Engineer: This site on the bacterial transcription elongation factor GreA mixes hydrophobic side chains with acidic and other polar groups. How does a nanobody cover the greasy parts while satisfying the polar ones?

The target sequence is MIDVTKMPNNGRVIFGATVTVLNLDSDEEQTYRIVGDDEADFKQNLISVNSPIARGLIGKEEDDVVVIKTPGGEVEFEVIKVEYL

The starting nanobody is EVQLQASGGGFVQPGGSLRLSCAASGSTSNIYGIGWFRQAPGKEREFVSAITNGRKVVSYYADSVKGRFTISRDNSKNTVYLQMNSLRAEDTATYYCAPYRPWLDDGRPLYWGQGTQVTVSS

The predicted pose of the binder on its target:
């Protein structure tokens, strides 16, 4: 497991990062922490690295726009903030 | 926990209409997305439609139902509706509603309520 607290925060989304995104369709911000499958708990906004949004977020930077394919179409998110907490 | 109950199924002729209801009770979850799914005998469960709760209400549809089905929400009744028009035989299935946010769930909600049967036949 990567310990993000020991890494300089360059604004890039990595495993373990805490990411605030803006859903460009709904204008709603959400904050998620990217974790492993065994740690996922969407009630606490702990999302699996294998979830659709996390797969699209890994490697992105603040201000990037990501497009997530879903069964009902594409959903766009803007990366607002990346934290290594 | 929130409990979701699907209802409103029935028999209808091709070209007909039905409106399904998904009523929420218990710990009401206005912050959840709610999705409709269906499963015909011998087929995999498939996504039908979803509606998300936020500053703006956003609706999602599978390509197979776009233009024929409309999802809506009545927050005063904690109920999501699926208006199904221009029904076809291939819409025959058991329909389920479940908590669902498309970008978080890999097409698979955490839990299901009981479904409601829709049968489209002459």
């Amino acid at each position: 497991m990567i310990d993000v607290t020991k890494m300089p925060n360059n604004g890039r989304v990595i495993f373990g990062a805490t990411v605030t995104v803006l859903n460009l369709d709904s204008d709603e911000e959400q904050t998620y922490r990217i974790v492993g499958d065994d740690e996922a708990d969407f009630k606490q906004n702990l999302i699996s690295v294998n979830s659709p949004i996390a797969r699209g977020l890994i490697g992105k930077e603040e201000d990037d726009v990501v497009v997530i394919k879903t069964p009902g179409g594409e959903v766009e998110f803007e990366v607002i903030k990346v934290e290594y907490l | 926990e929130v409990q979701l109950q699907a209802s409103g199924g029935g028999f209808v002729q091709p070209g007909g209409s039905l409106r399904l209801s998904c009523a929420a009770s218990g710990s009401t979850s206005n912050i959840y997305g709610i999705g409709w799914f269906r499963q015909a005998p011998g087929k995999e469960r498939e996504f039908v439609s979803a509606i998300t709760n936020g500053r703006k209400v956003v609706s999602y549809y599978a390509d197979s139902v776009k233009g024929r089905f409309t999802i809506s929400r009545d927050n005063s009744k904690n109920t999501v509706y699926l208006q199904m028009n221009s029904l076809r035989a291939e819409d025959t299935a058991t329909y389920y509603c479940a908590p669902y946010r498309p970008w978080l769930d890999d097409g698979r909600p955490l839990y299901w309520g009981q479904g409601t049967q829709v049968t489209v036949s002459s």

Analyst: Every structure here is modelled, so every effect on binding is a prediction rather than a measurement. Numbering runs sequentially along each chain, without an antibody scheme. Initially, the binder's CDR3 lies against target Y32, F42, I47, I53, T70, V75 and F77. CDR2 meets target D25 and S26, while framework residues cover target P71 and G72.

Engineer: What does Y100F do in CDR3?

Analyst: It brings a large predicted loss. Binder Y100 only grazes target P71, yet with phenylalanine the nanobody cannot be placed reliably. That faint contact does not explain why removing a hydroxyl costs so much.

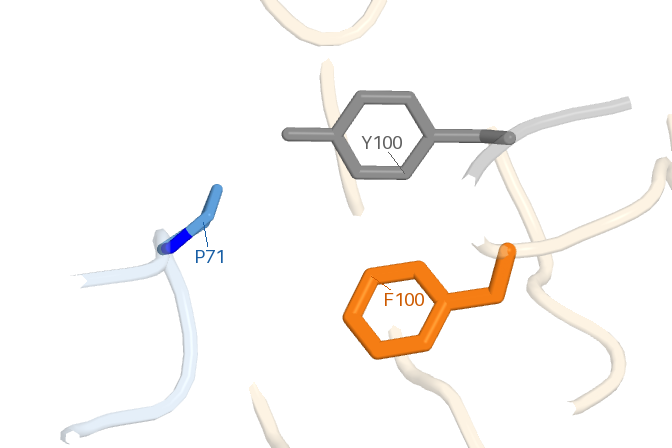
Y100F beside target P71, with the old side chain gray, the new one orange and target residues blue. Each close-up shows one of several predicted models, with close polar atoms joined by dashes; some don't hold up in repeat predictions, and the text doesn't count them.

Engineer: And R55H+V58G in CDR2?

Analyst: The pair is predicted to be neutral. Binder R55 skims target S26, D27 and E28, whereas histidine rests on target D25 and hydrogen-bonds to its backbone. Glycine gives up the valine's packing against target D25 and S26. The pose shifts and other contacts come and go, so gains may offset losses. The starting design remains the baseline.

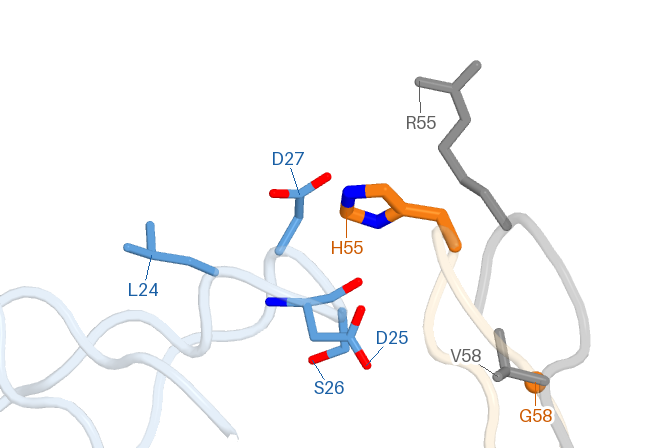
R55H+V58G near target L24, D25, S26 and D27, with the old binder laid onto the new pose.

Engineer: What about R55W alone?

Analyst: It is predicted to be tolerated, without benefit, and is not kept. Tryptophan turns the arginine's glancing contacts into packing against target E28, and binder K56 and Y60 gain hydrogen bonds to target D25. Extra contacts need not make a better design.

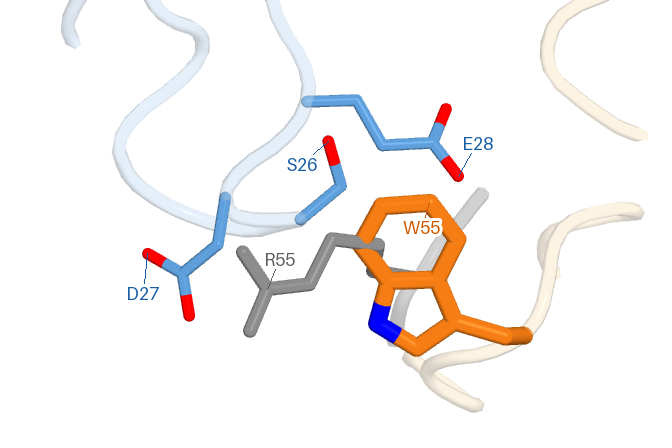
R55W with target S26, D27 and E28.

Engineer: Back in CDR3, how does W103F+L104S fare?

Analyst: The calculation strongly disfavors it. Binder W103 lies against target I53, V75 and F77, hydrogen-bonds to target Y32 and pairs its backbone with that of I53. Binder L104 sits against target Y32 and I47. The variant has no dependable pose, plausibly because it sheds both hydrophobic surface and the indole's hydrogen-bond donor, though this result cannot divide the blame.

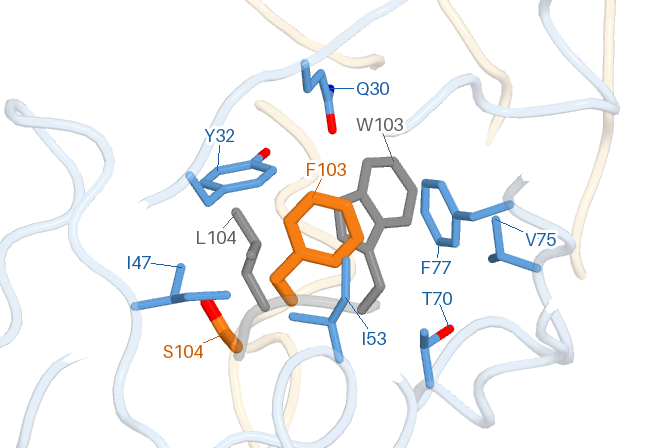
W103F+L104S among target Q30, Y32, I47, I53, T70, V75 and F77.

Engineer: What follows from D106A, further along that loop?

Analyst: There is essentially no predicted change, so the baseline stands. The aspartate's salt bridge to target R55 disappears, while alanine settles against target P52 and binder L104 reaches target F42. The salt bridge appears dispensable, or the new packing compensates.

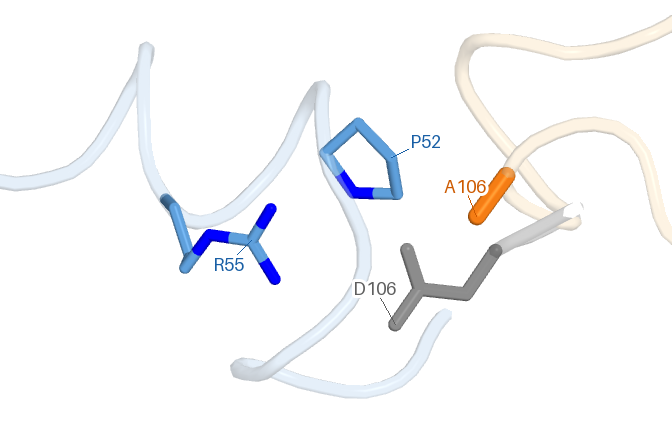
D106A with target P52 and R55.

Engineer: How about L104F?

Analyst: The predicted effect is strongly negative. Leucine fits against target Y32 and I47, but phenylalanine leaves no trustworthy binding pose. Both are hydrophobic, so the rigid ring may simply be too bulky for this patch.

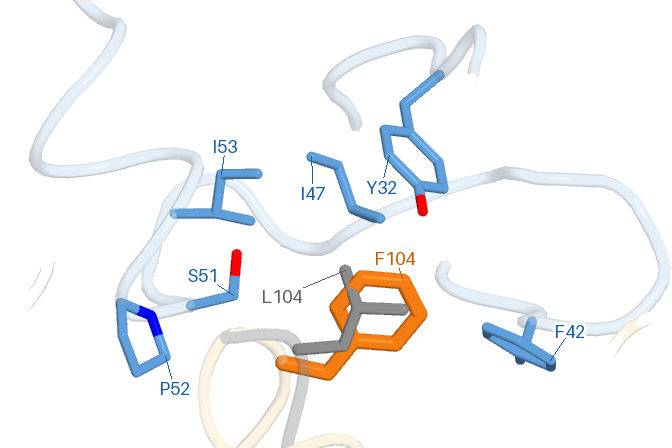
L104F amid target Y32, F42, I47, S51, P52 and I53.

Engineer: And L104S by itself?

Analyst: That is predicted to be severely damaging. The pose again becomes uncertain, probably because small, polar serine cannot cover target Y32 and I47 as leucine does. This replacement could account for the earlier double variant's loss, leaving the effect of W103F unknown.

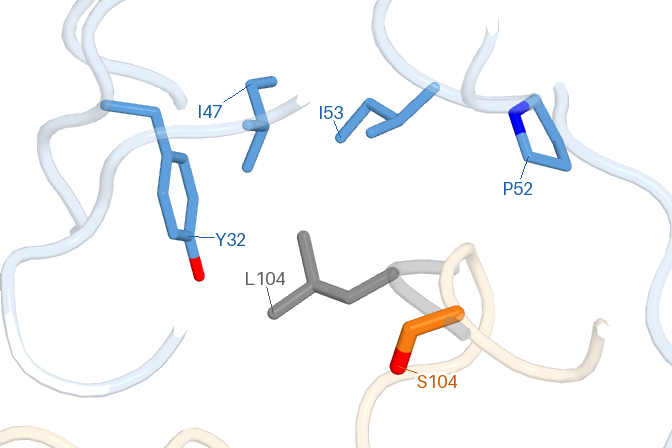
L104S with target Y32, I47, P52 and I53.

Engineer: What does L104I give?

Analyst: A predicted gain, and it becomes the baseline. Isoleucine contacts the same target strand residues, Y32 and I47. It keeps leucine's size and hydrophobicity but branches nearer the backbone, so a closer fit is plausible, although the contacts do not show the difference.

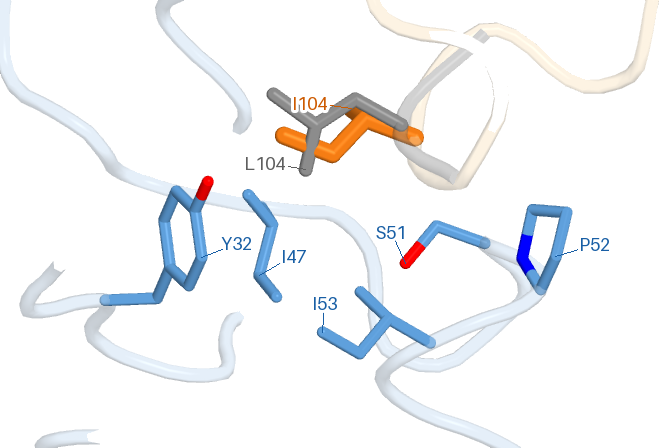
L104I with target Y32, I47, S51, P52 and I53.

Engineer: In CDR1, what happens with S29F+N30S?

Analyst: The calculation favors the pair, and both join L104I in the baseline. Binder position 29 has no lasting target contact before or after, and position 30 loses a light touch on target F42. Elsewhere, binder Y32 gains packing against F42, binder K56 trades a hydrogen bond with target S26 for one with the backbone of target D25, and binder Y60 also bonds to D25. The benefit may be indirect, and neither replacement can be credited alone.

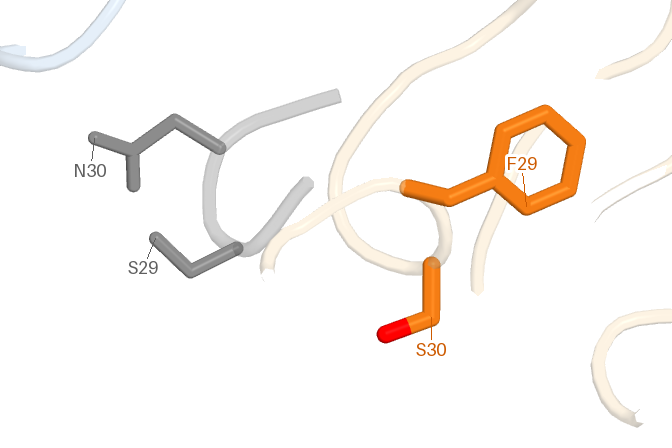
S29F+N30S, with the old binder laid onto the new pose and no target residue close enough to draw.

Engineer: Returning to CDR3, what about Y100S?

Analyst: It is predicted to be advantageous and is carried forward. Serine drops the tyrosine's faint contact with target P71 and makes no stable one of its own. Binder Y32 gains packing against target K43, while binder R101 leaves target F42. Since phenylalanine fared badly on the starting design, this position may prefer a hydroxyl, with a smaller side chain perhaps easing the loop's fit.

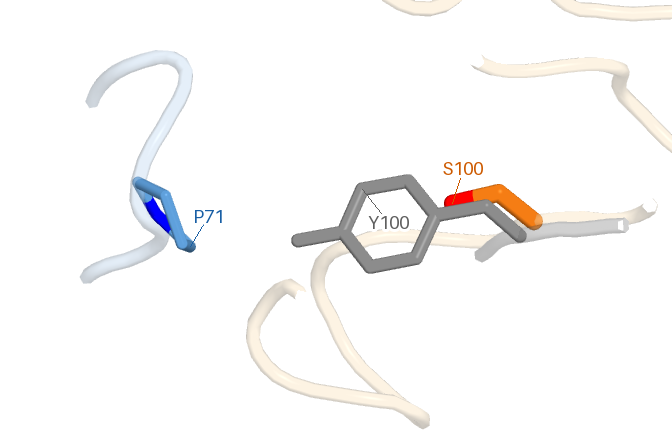
Y100S beside target P71.

Engineer: How does R101F+D106N compare with that baseline?

Analyst: It shows a large predicted loss. Binder R101 hydrogen-bonds to target N45, whereas phenylalanine leans on target F42. Binder D106, which now rests against target P52, becomes an asparagine bonded to target D37 and S48. Binder I104 also reaches F42, and binder Y60 leaves target G72. The rearrangement may seat the loop less well, but the two effects cannot be separated.

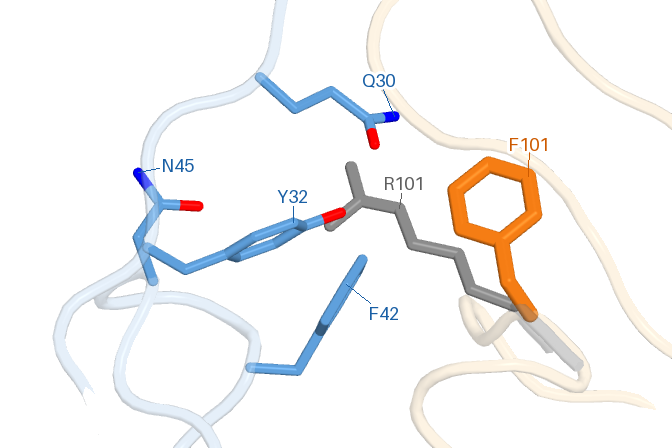
R101F with target Q30, Y32, F42 and N45.

Engineer: And the single replacement R101Y?

Analyst: Its predicted effect is negative. Tyrosine exchanges the bond to target N45 for one to target Q30 and packs against Q30 and F42, while binder Y60 gains a bond to target N23. Despite these additions, a rigid aromatic ring seems less suitable here than a flexible, positively charged chain.

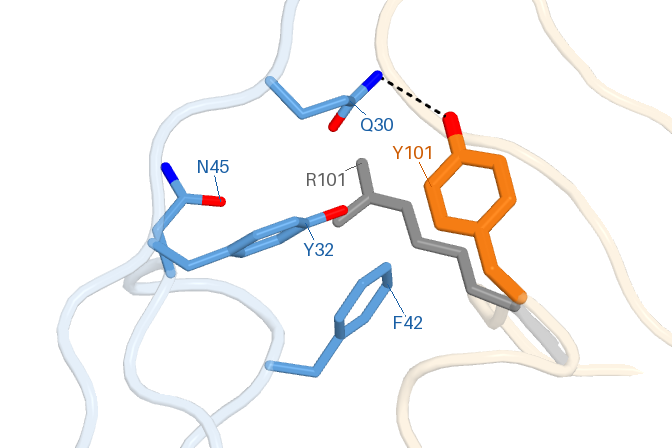
R101Y with target Q30, Y32, F42 and N45.

Engineer: What does D106E do?

Analyst: The calculation disfavors it. Glutamate stays against target P52 and adds a salt bridge to target R55. Binder Y111 gains contact with target F42, but binder Y32 loses target K43. The ion pair may not repay the cost of desolvating and ordering a longer side chain.

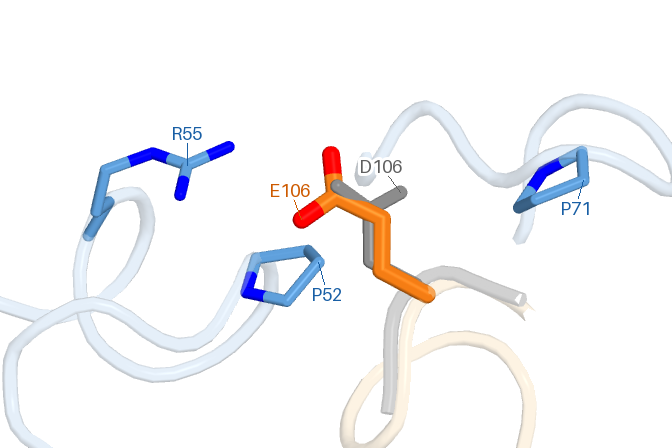
D106E with target P52, R55 and P71.

Engineer: How does R101K fare?

Analyst: It is predicted to be tolerated, with no advantage, so arginine stays. Lysine lies against target F42 instead of bonding to target N45, and binder Y32 loses contact with target K43. This suggests that charge or flexibility matters more than that particular hydrogen bond.

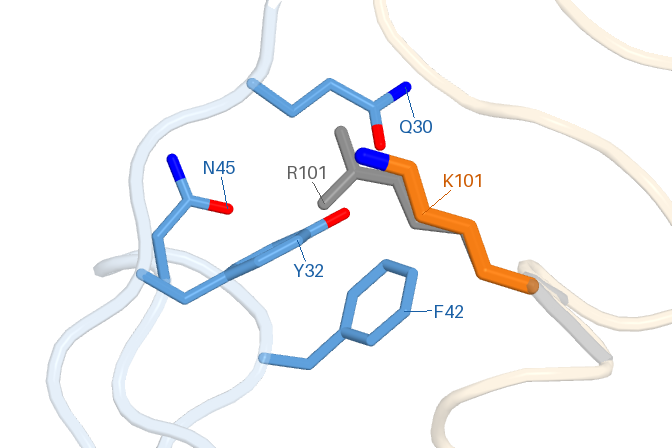
R101K with target Q30, Y32, F42 and N45.

Engineer: What about D106V?

Analyst: Valine is predicted to be highly damaging. It keeps the contact with target P52 and adds target P71, which does not explain the loss. Because alanine was tolerated on the starting design, the missing charge is unlikely to be the whole cause. Branching next to the backbone may strain the loop.

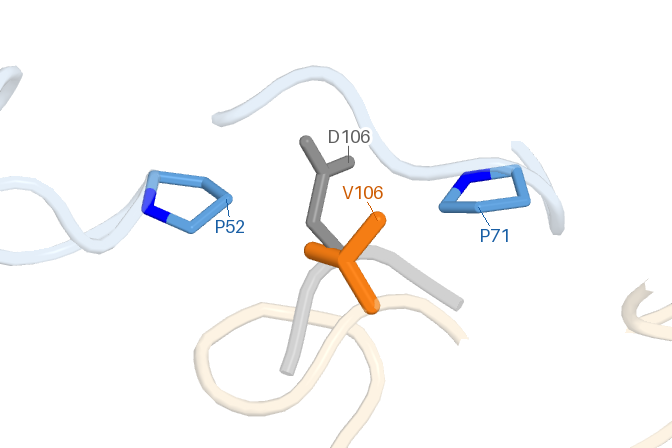
D106V with target P52 and P71.

Engineer: And I104L on the current baseline?

Analyst: The reversal gives a predicted loss. Leucine still meets target Y32 and I47, though binder Y32 loses its packing against target K43. Isoleucine is thus preferred in both sequence backgrounds, supporting the idea that side-chain shape matters here.

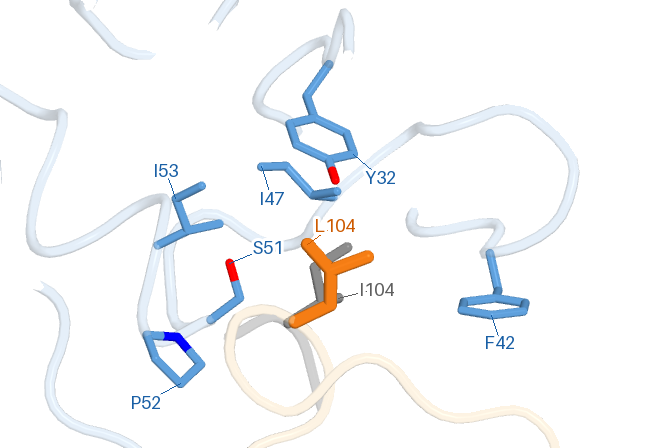
I104L amid target Y32, F42, I47, S51, P52 and I53.

Engineer: Which design comes out best overall?

Analyst: The one carrying S29F+N30S+Y100S+L104I, with a large predicted gain over the start and a confidently modelled interface.

Its sequence is EVQLQASGGGFVQPGGSLRLSCAASGSTFSIYGIGWFRQAPGKEREFVSAITNGRKVVSYYADSVKGRFTISRDNSKNTVYLQMNSLRAEDTATYYCAPSRPWIDDGRPLYWGQGTQVTVSS

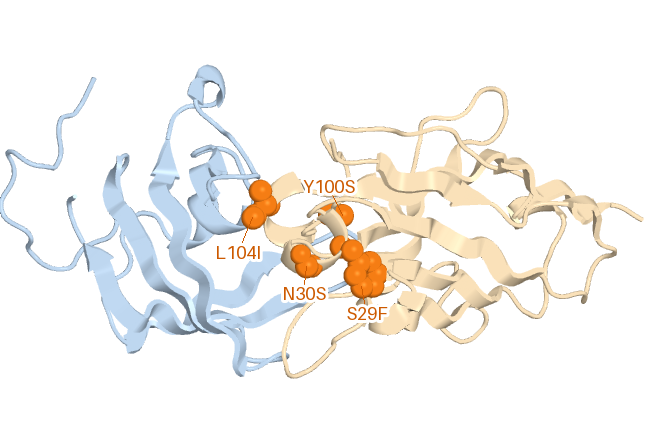
The whole final complex, with the target pale blue, the binder pale orange and side chains that differ from the start as orange spheres.

Engineer: So what does this target want from a binder?

Analyst: The predictions favor a closely fitted hydrophobic center in CDR3. Binder W103 covers target I53, V75 and F77 and hydrogen-bonds to target Y32, although no variant isolates its contribution. Beside it, binder position 104 needs a medium aliphatic side chain against target Y32 and I47, preferably isoleucine.

Around that center, binder F47 and Y60 cover the target's P71, G72 and V75, and binder Y32 meets target F42 and K43. CDR2 lies along the acidic stretch from target D25 to E28 and tolerates some variation. On the binder, the calculations also favor serine at 100, a flexible cation at 101, aspartate or possibly alanine at 106, and F29 with S30 as a pair.

They argue against phenylalanine at 100, serine or phenylalanine at 104, tyrosine and perhaps other aromatics at 101, and glutamate or valine at 106. At this site, side-chain size and shape appear to matter more to predicted binding than an added hydrogen bond or salt bridge.